Antibody variants against a bacterial plasmid stabilization protein

The target was a bacterial plasmid stabilization protein, or possibly one domain of it. Its site was largely helical, with hydrophobic side chains set among charged and polar ones.

Target sequence: MAKIKWSPQSLEDIEAIANFITRDSSYYARMFTIKVFEAVDRLELFPESGRVVPELNRKEIREVIIGNYRIIYRIRDDLVEILTVYHTSRLLDVNEIKNLL

Starting antibody Fv: VH: QVQLVQSGAEVKKPGASVKVSCKAFGYTYTHSFIHWVRQAPGQGLEWVGWIAPNPNATNYAQKFQGRVTMTRDTSISTAYMELSRLRSDDTAVYYCARELIYSPGDVIWGQGTMVTVSS VL: DIQMTQSPSSVSASVGDRVTIACRASESVYIFLNWYQQRPGKAPQLLIYAASNLASGVPSRFSGSGSGTDFTLTINSLQPEDFATYYCQQFRLRKWTFGGGTKLEIK

Predicted structure:
């Protein structure tokens, strides 16, 4: 069973996205946050269940998709580190991801 | 430090209404749900409803639908719960509780407001 | 709505004992379950967040476990200040539901 670690960036991303969604629906903002935490919780048992991030092509850097958002994480031994949460329409900045590593 | 401070105890007759306030300190009010929970003497906790950061969005437990109104005034960081057509079985401590949108389950409680309904 | 069933409804124990309190949800709440401690005449206070995380300032003798439908609060080495009522609460849905409570009495 892997240990989950949330980076500061990933928590800031969740806050920013939830605040943005709240402009239209507080209910959906809360449900977005719940769904993100549900998806990440499953990674404790199945850390390799996310697909390899195609922009980086590194086996330890993976993603799971919730709605229109990418949850990007890194596997290190028994540690799953949540790096960032990212809108699917936004171009992934590889340098930003490398700075989170 | 985040703190929720509620209005003082109320004694009401059956058929009246009560309005309880909940003021937030040390926190940006616009990013939270305010839940209301009551506890009759010697009883467990009963959820009444919530009001969202958007002032027009509320959700009430079925039992209270039509009798409860929740509002908030963000300019003074205060939420209100008004319960009408009071009955003796509405006698309870009424709590407000804050839940952050981006951190569900991160709950802070007010001190409670005793509402007594007696003939 | 999700029903929360809490057991036992009361327990009497001695200082130093290990006490276990159970909470069952009528459908899965995954990890979205809180435990609260309520001392007489006081508001509830968050004890365990999201099934297993100690809230700030909570002693390590408290622990939470479980996921899905079955959850447990454990108090190791019971202390006199642990006399209180304990509630579980699901927050997976926007409508909160609480367990019926467990009153812990110290012999």
């Amino acid at each position: 069973m892997a240990k989950i670690k949330w980076s500061p960036q990933s928590l800031e991303d969740i806050e920013a996205i939830a605040n943005f969604i709240t402009r239209d629906s507080s209910y959906y903002a809360r449900m977005f946050t719940i769904k993100v935490f549900e998806a990440v919780d499953r990674l404790e048992l199945f850390p390799e269940s996310g697909r390899v991030v195609p922009e980086l092509n590194r086996k330890e850097i993976r993603e799971v998709i919730i709605g229109n958002y990418r949850i990007i994480y890194r596997i290190r031994d028994d540690l799953v580190e949540i790096l960032t949460v990212y809108h699917t329409s936004r171009l992934l900045d590889v340098n930003e991801i490398k700075n989170l590593l | 430090q985040v703190q929720l401070v509620q209005s003082g105890a109320e004694v009401k007759k059956p058929g009246a209404s009560v309005k309880v306030s909940c003021k937030a300190f040390g926190y940006t009010y616009t990013h939270s749900f305010i839940h209301w929970v009551r506890q009759a003497p010697g009883q467990g906790l009963e959820w009444v409803g919530w009001i969202a950061p958007n002032p027009n969005a509320t959700n009430y437990a079925q039992k209270f639908q039509g009798r409860v109104t929740m509002t908030r005034d963000t300019s003074i960081s205060t939420a209100y719960m008004e319960l009408s057509r009071l009955r003796s079985d509405d006698t309870a401590v009424y709590y407000c509780a804050r839940e952050l949108i981006y951190s569900p389950g991160d709950v802070i409680w007010g001190q409670g407001t005793m509402v007594t309904v007696s003939s | 709505d999700i029903q929360m069933t809490q057991s036992p409804s009361s327990v009497s124990a001695s200082v130093g004992d290990r006490v276990t309190i159970a909470c069952r949800a009528s459908e899965s709440v995954y990890i979205f379950l809180n435990w609260y401690q309520q001392r007489p005449g006081k508001a509830p206070q968050l004890l365990i967040y999201a099934a297993s995380n100690l809230a700030s300032g909570v002693p390590s003798r408290f622990s939470g476990s479980g996921s899905g439908t079955d959850f447990t609060l454990t108090i190791n080495s019971l202390q006199p200040e642990d006399f209180a009522t304990y509630y579980c609460q699901q927050f997976r849905l926007r409508k909160w539901t609480f367990g019926g409570g467990t009153k812990l009495e110290i012999k």

Numbering runs sequentially along each chain. Antibody residues are labelled heavy or light, and CDRs are their binding loops. The heavy chain mainly faced target E15 through I34, and the light chain target Y27 through R42. All structures and binding outcomes here were computed, not measured. Each trial was made from and compared with the reference, the best design up to that point.

Trial 1. Light Y30R replaced a CDR-L1 tyrosine that lay against target E38 and hydrogen-bonded to target R42. For binding, the mutation was predicted to be beneficial, and it entered the reference. The arginine formed a salt bridge with target E38 and a hydrogen bond to its backbone, which probably outweighed repulsion from nearby target R42.

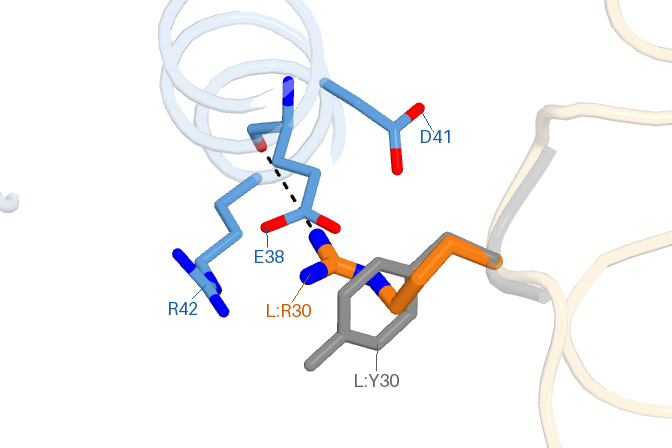
Light Y30R beside target E38, D41 and R42, with the old side chain gray, the new one orange and target residues blue. Only one of the repeated predictions is pictured each time, with dashes for its possible hydrogen bonds; the text goes by what most predictions agree on, which may be fewer bonds.

Trial 2. Light F91Y added a hydroxyl to a CDR-L3 residue whose ring touched target I34 and whose backbone hydrogen-bonded to target R30. The takeaway was that predicted binding held steady, so the reference stayed. Contact with target I34 faded, but the backbone bond, which either residue can supply, survived.

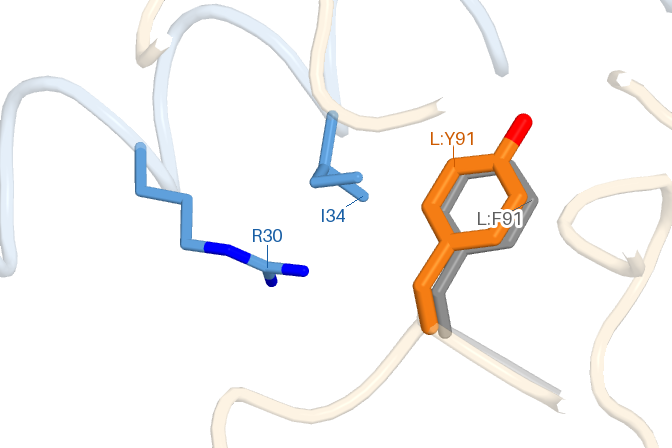
Light F91Y with target R30 and I34.

Trial 3. Heavy F33Y, light I31L and light R92N came together. Heavy F33 had rested against target S26 and R30, light I31 had touched target D41, and light R92 had formed a salt bridge with target E38. The mutant was expected to bind far less avidly than the reference and could not be placed reliably. Losing the salt bridge may have mattered, but no mutation was isolated.

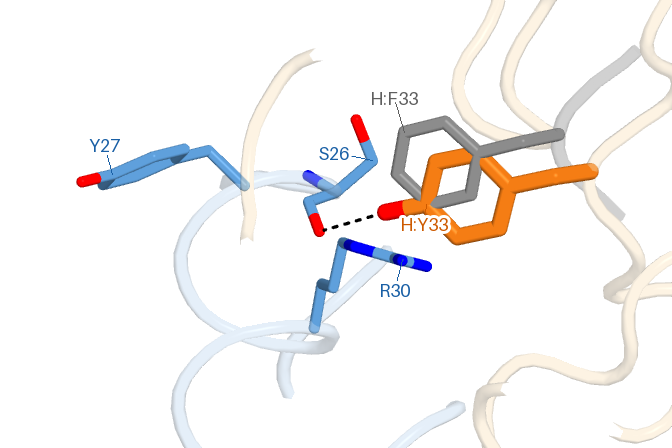
Heavy F33Y with target S26, Y27 and R30.

Trial 4. Light R30W replaced the arginine paired with target E38. For modelled binding, this was strongly detrimental, and no dependable complex emerged. Tryptophan is bulky and uncharged, so it probably fitted poorly while also forfeiting the salt bridge.

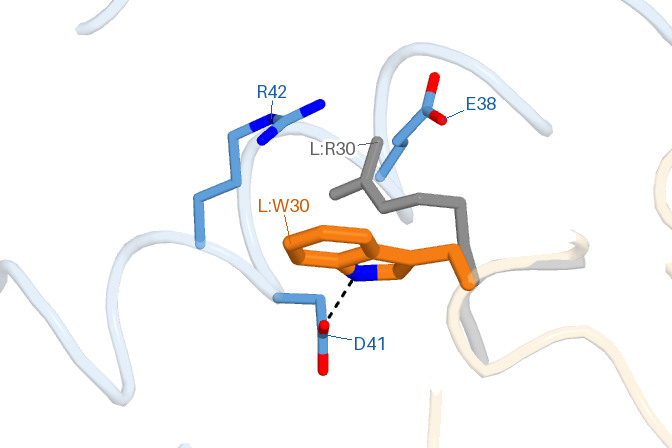
Light R30W with target E38, D41 and R42.

Trial 5. Heavy I101Q changed a CDR-H3 isoleucine that sat against target S26 and A29, its backbone hydrogen-bonded to target T33. The upshot was that predicted binding deteriorated sharply. The antibody's position became uncertain, but a polar amide was plausibly a poor substitute for a compact hydrocarbon against this helix.

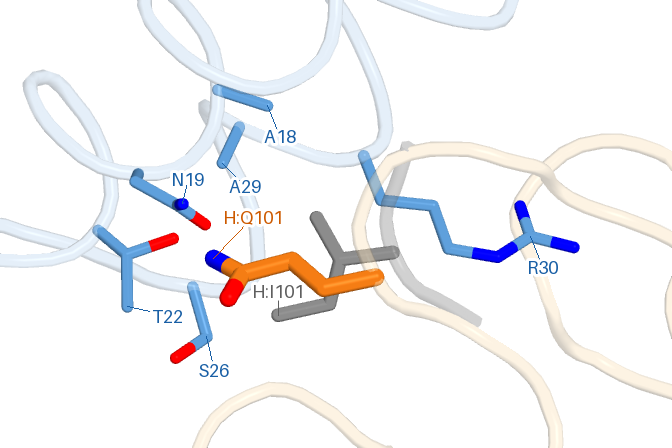
Heavy I101Q, laid onto the earlier pose, near target T22, S26 and A29.

Trial 6. Heavy Y102N removed the neighboring CDR-H3 ring, which covered target I14 and E15. The mutant was expected to bind much less avidly than the reference. Its contacts could not be assigned, though asparagine was probably too small and polar to cover the same surface.

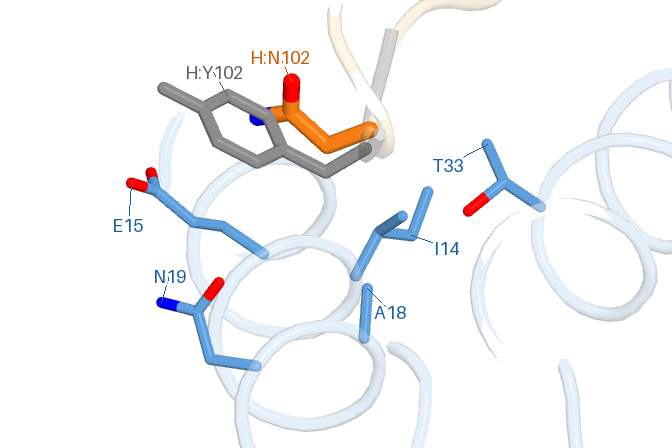
Heavy Y102N near target I14, E15 and A18.

Trial 7. Light L93G removed a CDR-L3 side chain at a position that only grazed target R30. For binding, this was computed to be beneficial, and it joined light Y30R in the reference. Glycine also only grazed target R30, while heavy F33 gained contact with target Y27. Less bulk or a freer backbone may have let the loops settle better.

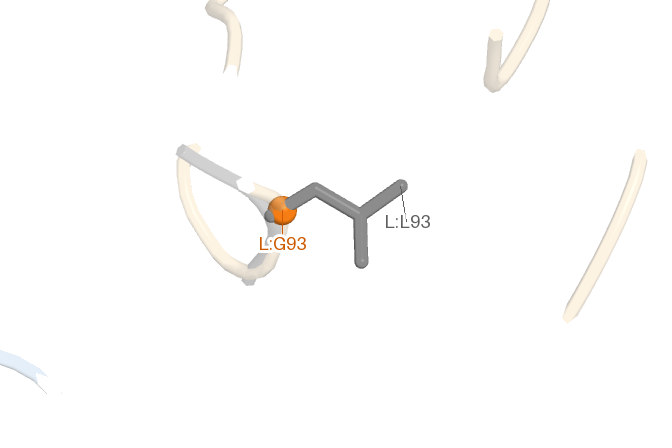
Light L93G, with no target residue close enough to draw.

Trial 8. Heavy F33L replaced the CDR-H1 ring lying against target S26, Y27 and R30. The takeaway was that modelled binding deteriorated. Leucine merely brushed target S26 and R30, suggesting that a broad, flat ring spanned this patch better than a branched side chain.

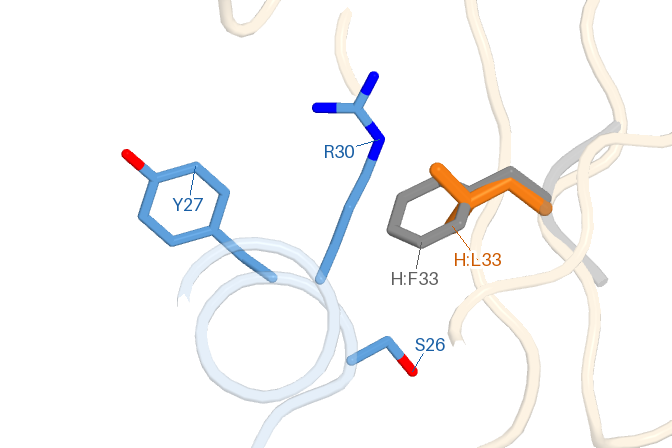
Heavy F33L with target S26, Y27 and R30.

Trial 9. Light R30D reversed the charge of the residue paired with target E38. The mutant was predicted to bind far less avidly than the reference and had no trustworthy placement. Aspartate would face target E38 and D41, so attraction probably gave way to repulsion.

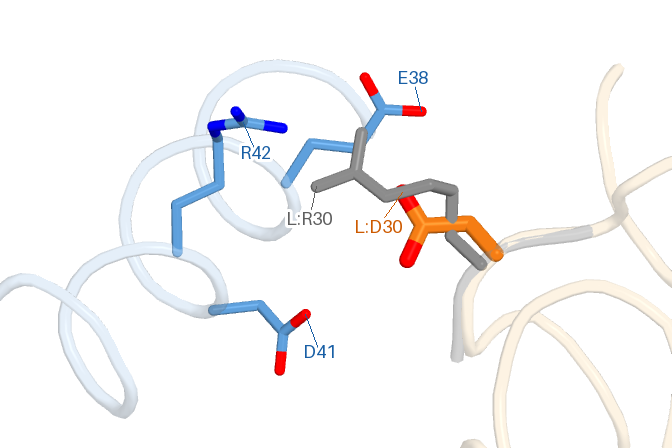
Light R30D, laid onto the earlier pose, with target E38, D41 and R42.

Trial 10. Heavy P53M, light R30D and light F32D were combined. Heavy P53 in CDR-H2 had touched target S26, light R30 had paired with target E38, and light F32 had nestled against target I34, F37 and E38. For predicted binding, the set was severely detrimental, leaving the geometry unresolved. Light R30D alone had already caused a large drop, so this said little about its companions.

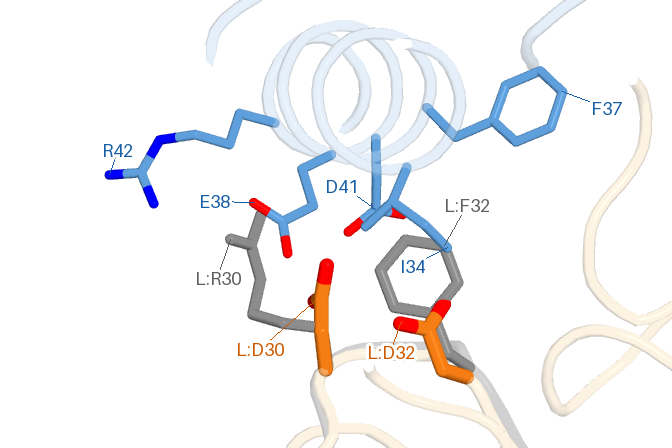
Light R30D and F32D, laid onto the earlier pose, near target I34, F37, E38 and D41.

Trial 11. Heavy Y29F, heavy P53M and light F91Y came together. Heavy Y29 in CDR-H1 had no consistent target contact, heavy P53 touched target S26, and the light F91 backbone hydrogen-bonded to target R30. The upshot was that computed binding improved, and all three entered the reference. Heavy F29 still lacked steady contact and heavy M53 only skimmed target S26, while light Y91 kept the backbone bond and this time gained contact with target I34. Heavy I101 shifted toward target A18 and T22, and heavy E99 settled against target R30. A subtle reseating may explain the gain, but no single mutation could be credited, and light F91Y alone had earlier been neutral.

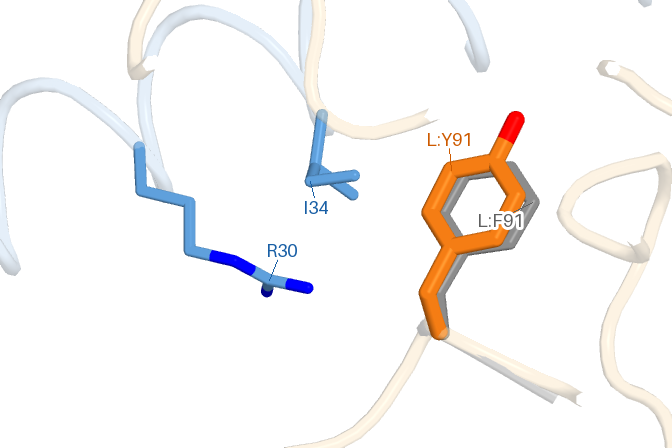
Light F91Y beside target R30 and I34.

Trial 12. Heavy P104A replaced a CDR-H3 proline resting on target T33 and I34. The mutant was expected to bind much less avidly than the reference, and no reliable arrangement was found. Proline probably supplied both hydrophobic contact and a backbone constraint that shaped the loop.

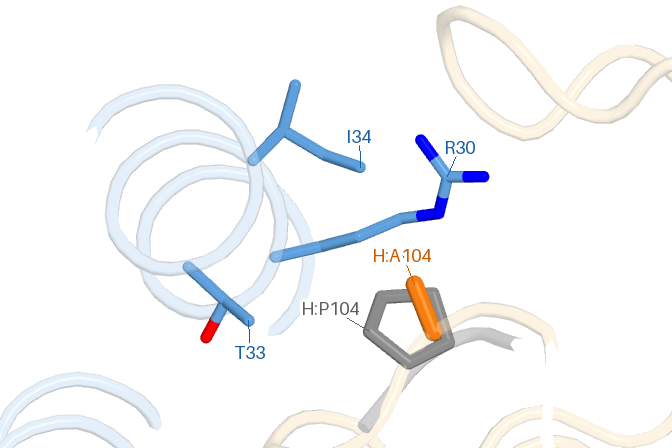
Heavy P104A, laid onto the earlier pose, with target R30, T33 and I34.

Trial 13. Heavy F33K, heavy Y102D and light F32D exchanged rings for charges. The first had covered target S26, Y27 and R30, the second target I14 and E15, and the third target I34, F37 and E38. For modelled binding, the combination was highly detrimental, with no credible complex. Lost aromatic packing and the cost of burying charges were likely causes, though each mutation's share was unknown.

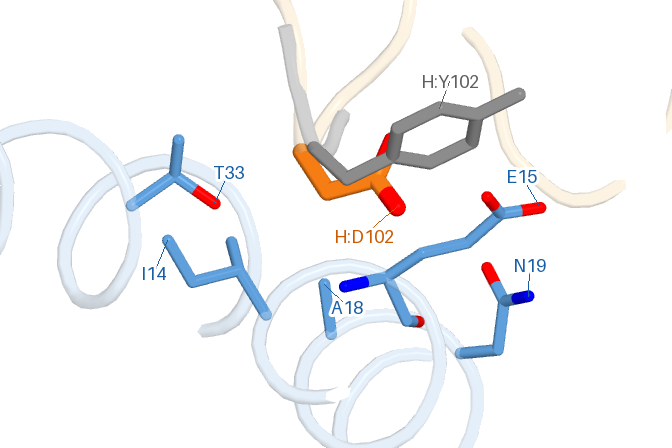
Heavy Y102D, laid onto the earlier pose, near target I14, E15 and A18.

Trial 14. Heavy N54L changed a CDR-H2 asparagine that hydrogen-bonded to the backbone of target T22 and, through its own backbone, to target S26. The takeaway was that predicted binding deteriorated. Backbone bonding to target S26 partly survived, but the bond to target T22 vanished and heavy I101 slipped off target A18 and T22. The amide, which leucine lacks, probably helped position this edge.

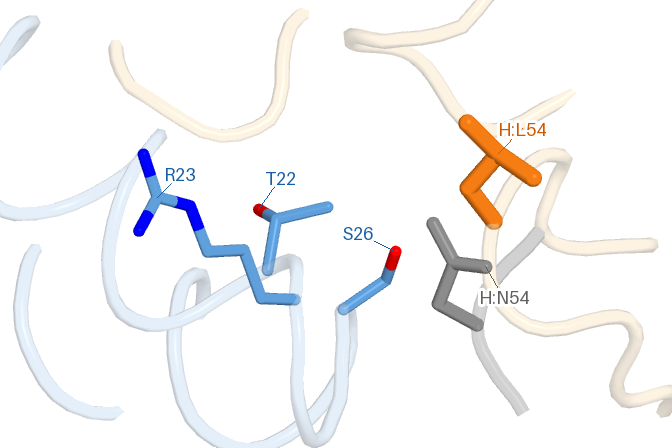
Heavy N54L with target T22, R23 and S26.

Trial 15. Light R94E reversed the charge of a CDR-L3 residue leaning on target Y27. The mutant was expected to bind about as avidly as the reference and was not carried forward. Heavy F33 lost contact with target Y27, but the glutamate still touched that ring, suggesting that charge mattered little here.

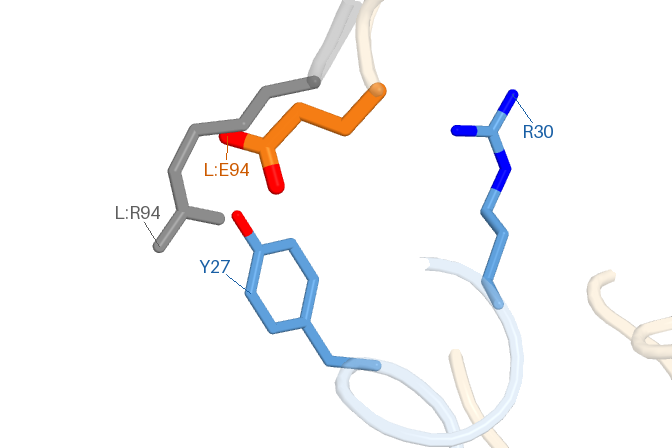
Light R94E with target Y27 and R30.

Trial 16. Heavy I101Y enlarged the side chain now sitting against target A18, T22 and A29. For binding, this was predicted to be strongly detrimental. Tyrosine kept those contacts, reached target R30 and hydrogen-bonded to target N19, but heavy H31 lost its packing and hydrogen bond with target N19. The ring may have crowded its neighbor out, a reminder that new contacts can come at the expense of existing ones.

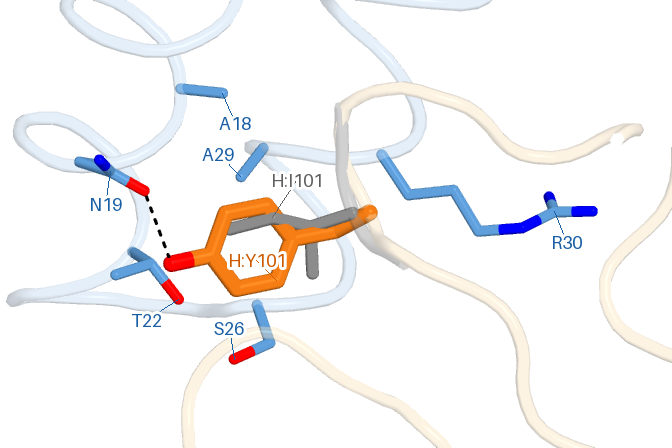
Heavy I101Y near target A18, N19, T22 and A29.

Trial 17. Light G93P replaced the glycine whose backbone by now hydrogen-bonded to target R30. The upshot was that computed binding deteriorated. Proline scarcely reached target R30, which bonded to the light R92 backbone instead, and heavy F33 lost contact with target Y27. As with leucine, the loop probably could not settle as it did with glycine.

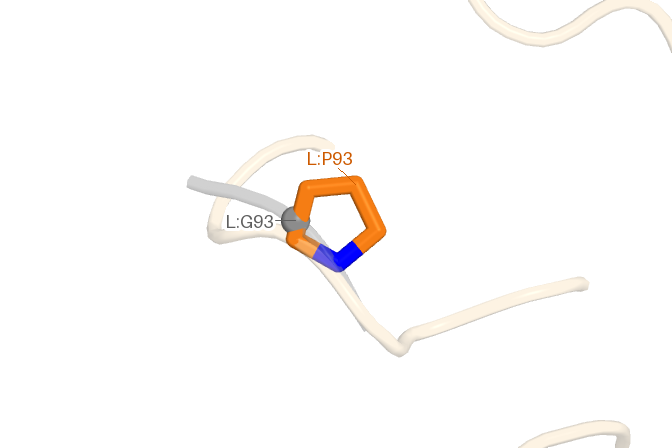
Light G93P, with no target residue close enough to draw.

Trial 18. Heavy T30L changed a CDR-H1 threonine in marginal contact with target T22. The mutant was predicted to bind much as the reference did and was not kept. Leucine only brushed target T22 and S26, consistent with a tolerant position at the rim.

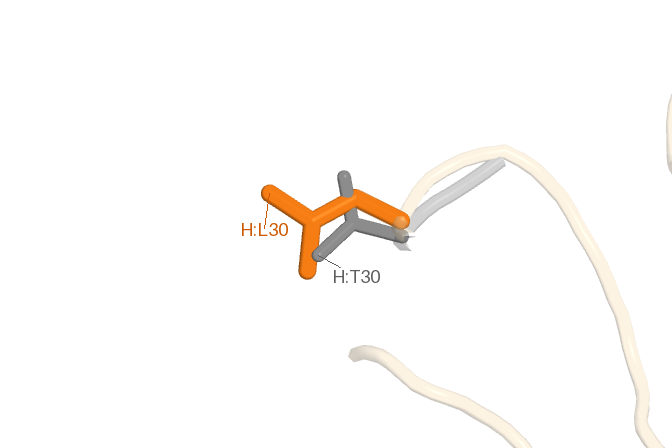
Heavy T30L, with no target residue close enough to draw.

The best design overall came from trial 11 and carried heavy Y29F and P53M with light Y30R, F91Y and L93G. It was predicted to bind far better than the start, and its interface was modelled with confidence.

Final design: VH: QVQLVQSGAEVKKPGASVKVSCKAFGYTFTHSFIHWVRQAPGQGLEWVGWIAMNPNATNYAQKFQGRVTMTRDTSISTAYMELSRLRSDDTAVYYCARELIYSPGDVIWGQGTMVTVSS VL: DIQMTQSPSSVSASVGDRVTIACRASESVRIFLNWYQQRPGKAPQLLIYAASNLASGVPSRFSGSGSGTDFTLTINSLQPEDFATYYCQQYRGRKWTFGGGTKLEIK

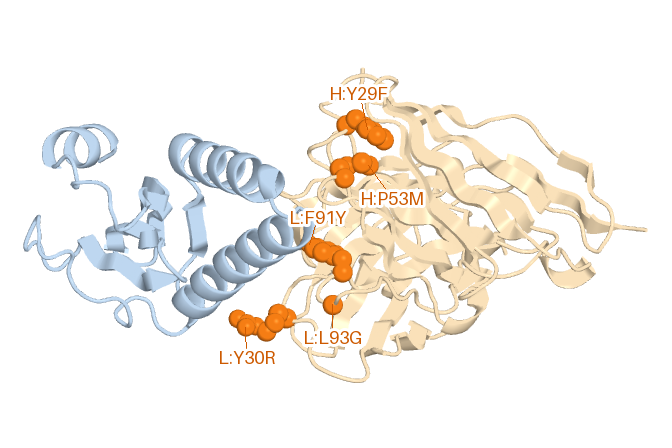
The final complex, with the target pale blue, the antibody pale orange and side chains that differ from the start as orange spheres.

The predictions favored positive charge facing the target's acidic patch, where light R30 finally paired with target D41 and light R92 with target E38. Target R30 was met by acidic heavy E99 and the backbones of light Y91 and G93. Packing favored aromatic rings at heavy 33 and 102, isoleucine at heavy 101 and proline at heavy 104. Light F32 covered target I34 and F37, though it was never tested alone. Asparagine at heavy 54 and glycine at light 93 were preferred, while heavy 30 and light 94 tolerated the mutations tried. The predictions argued against acidic or aromatic residues at light 30, smaller replacements for the heavy-chain rings at the interface, a polar or bulky residue at heavy 101, and proline at light 93.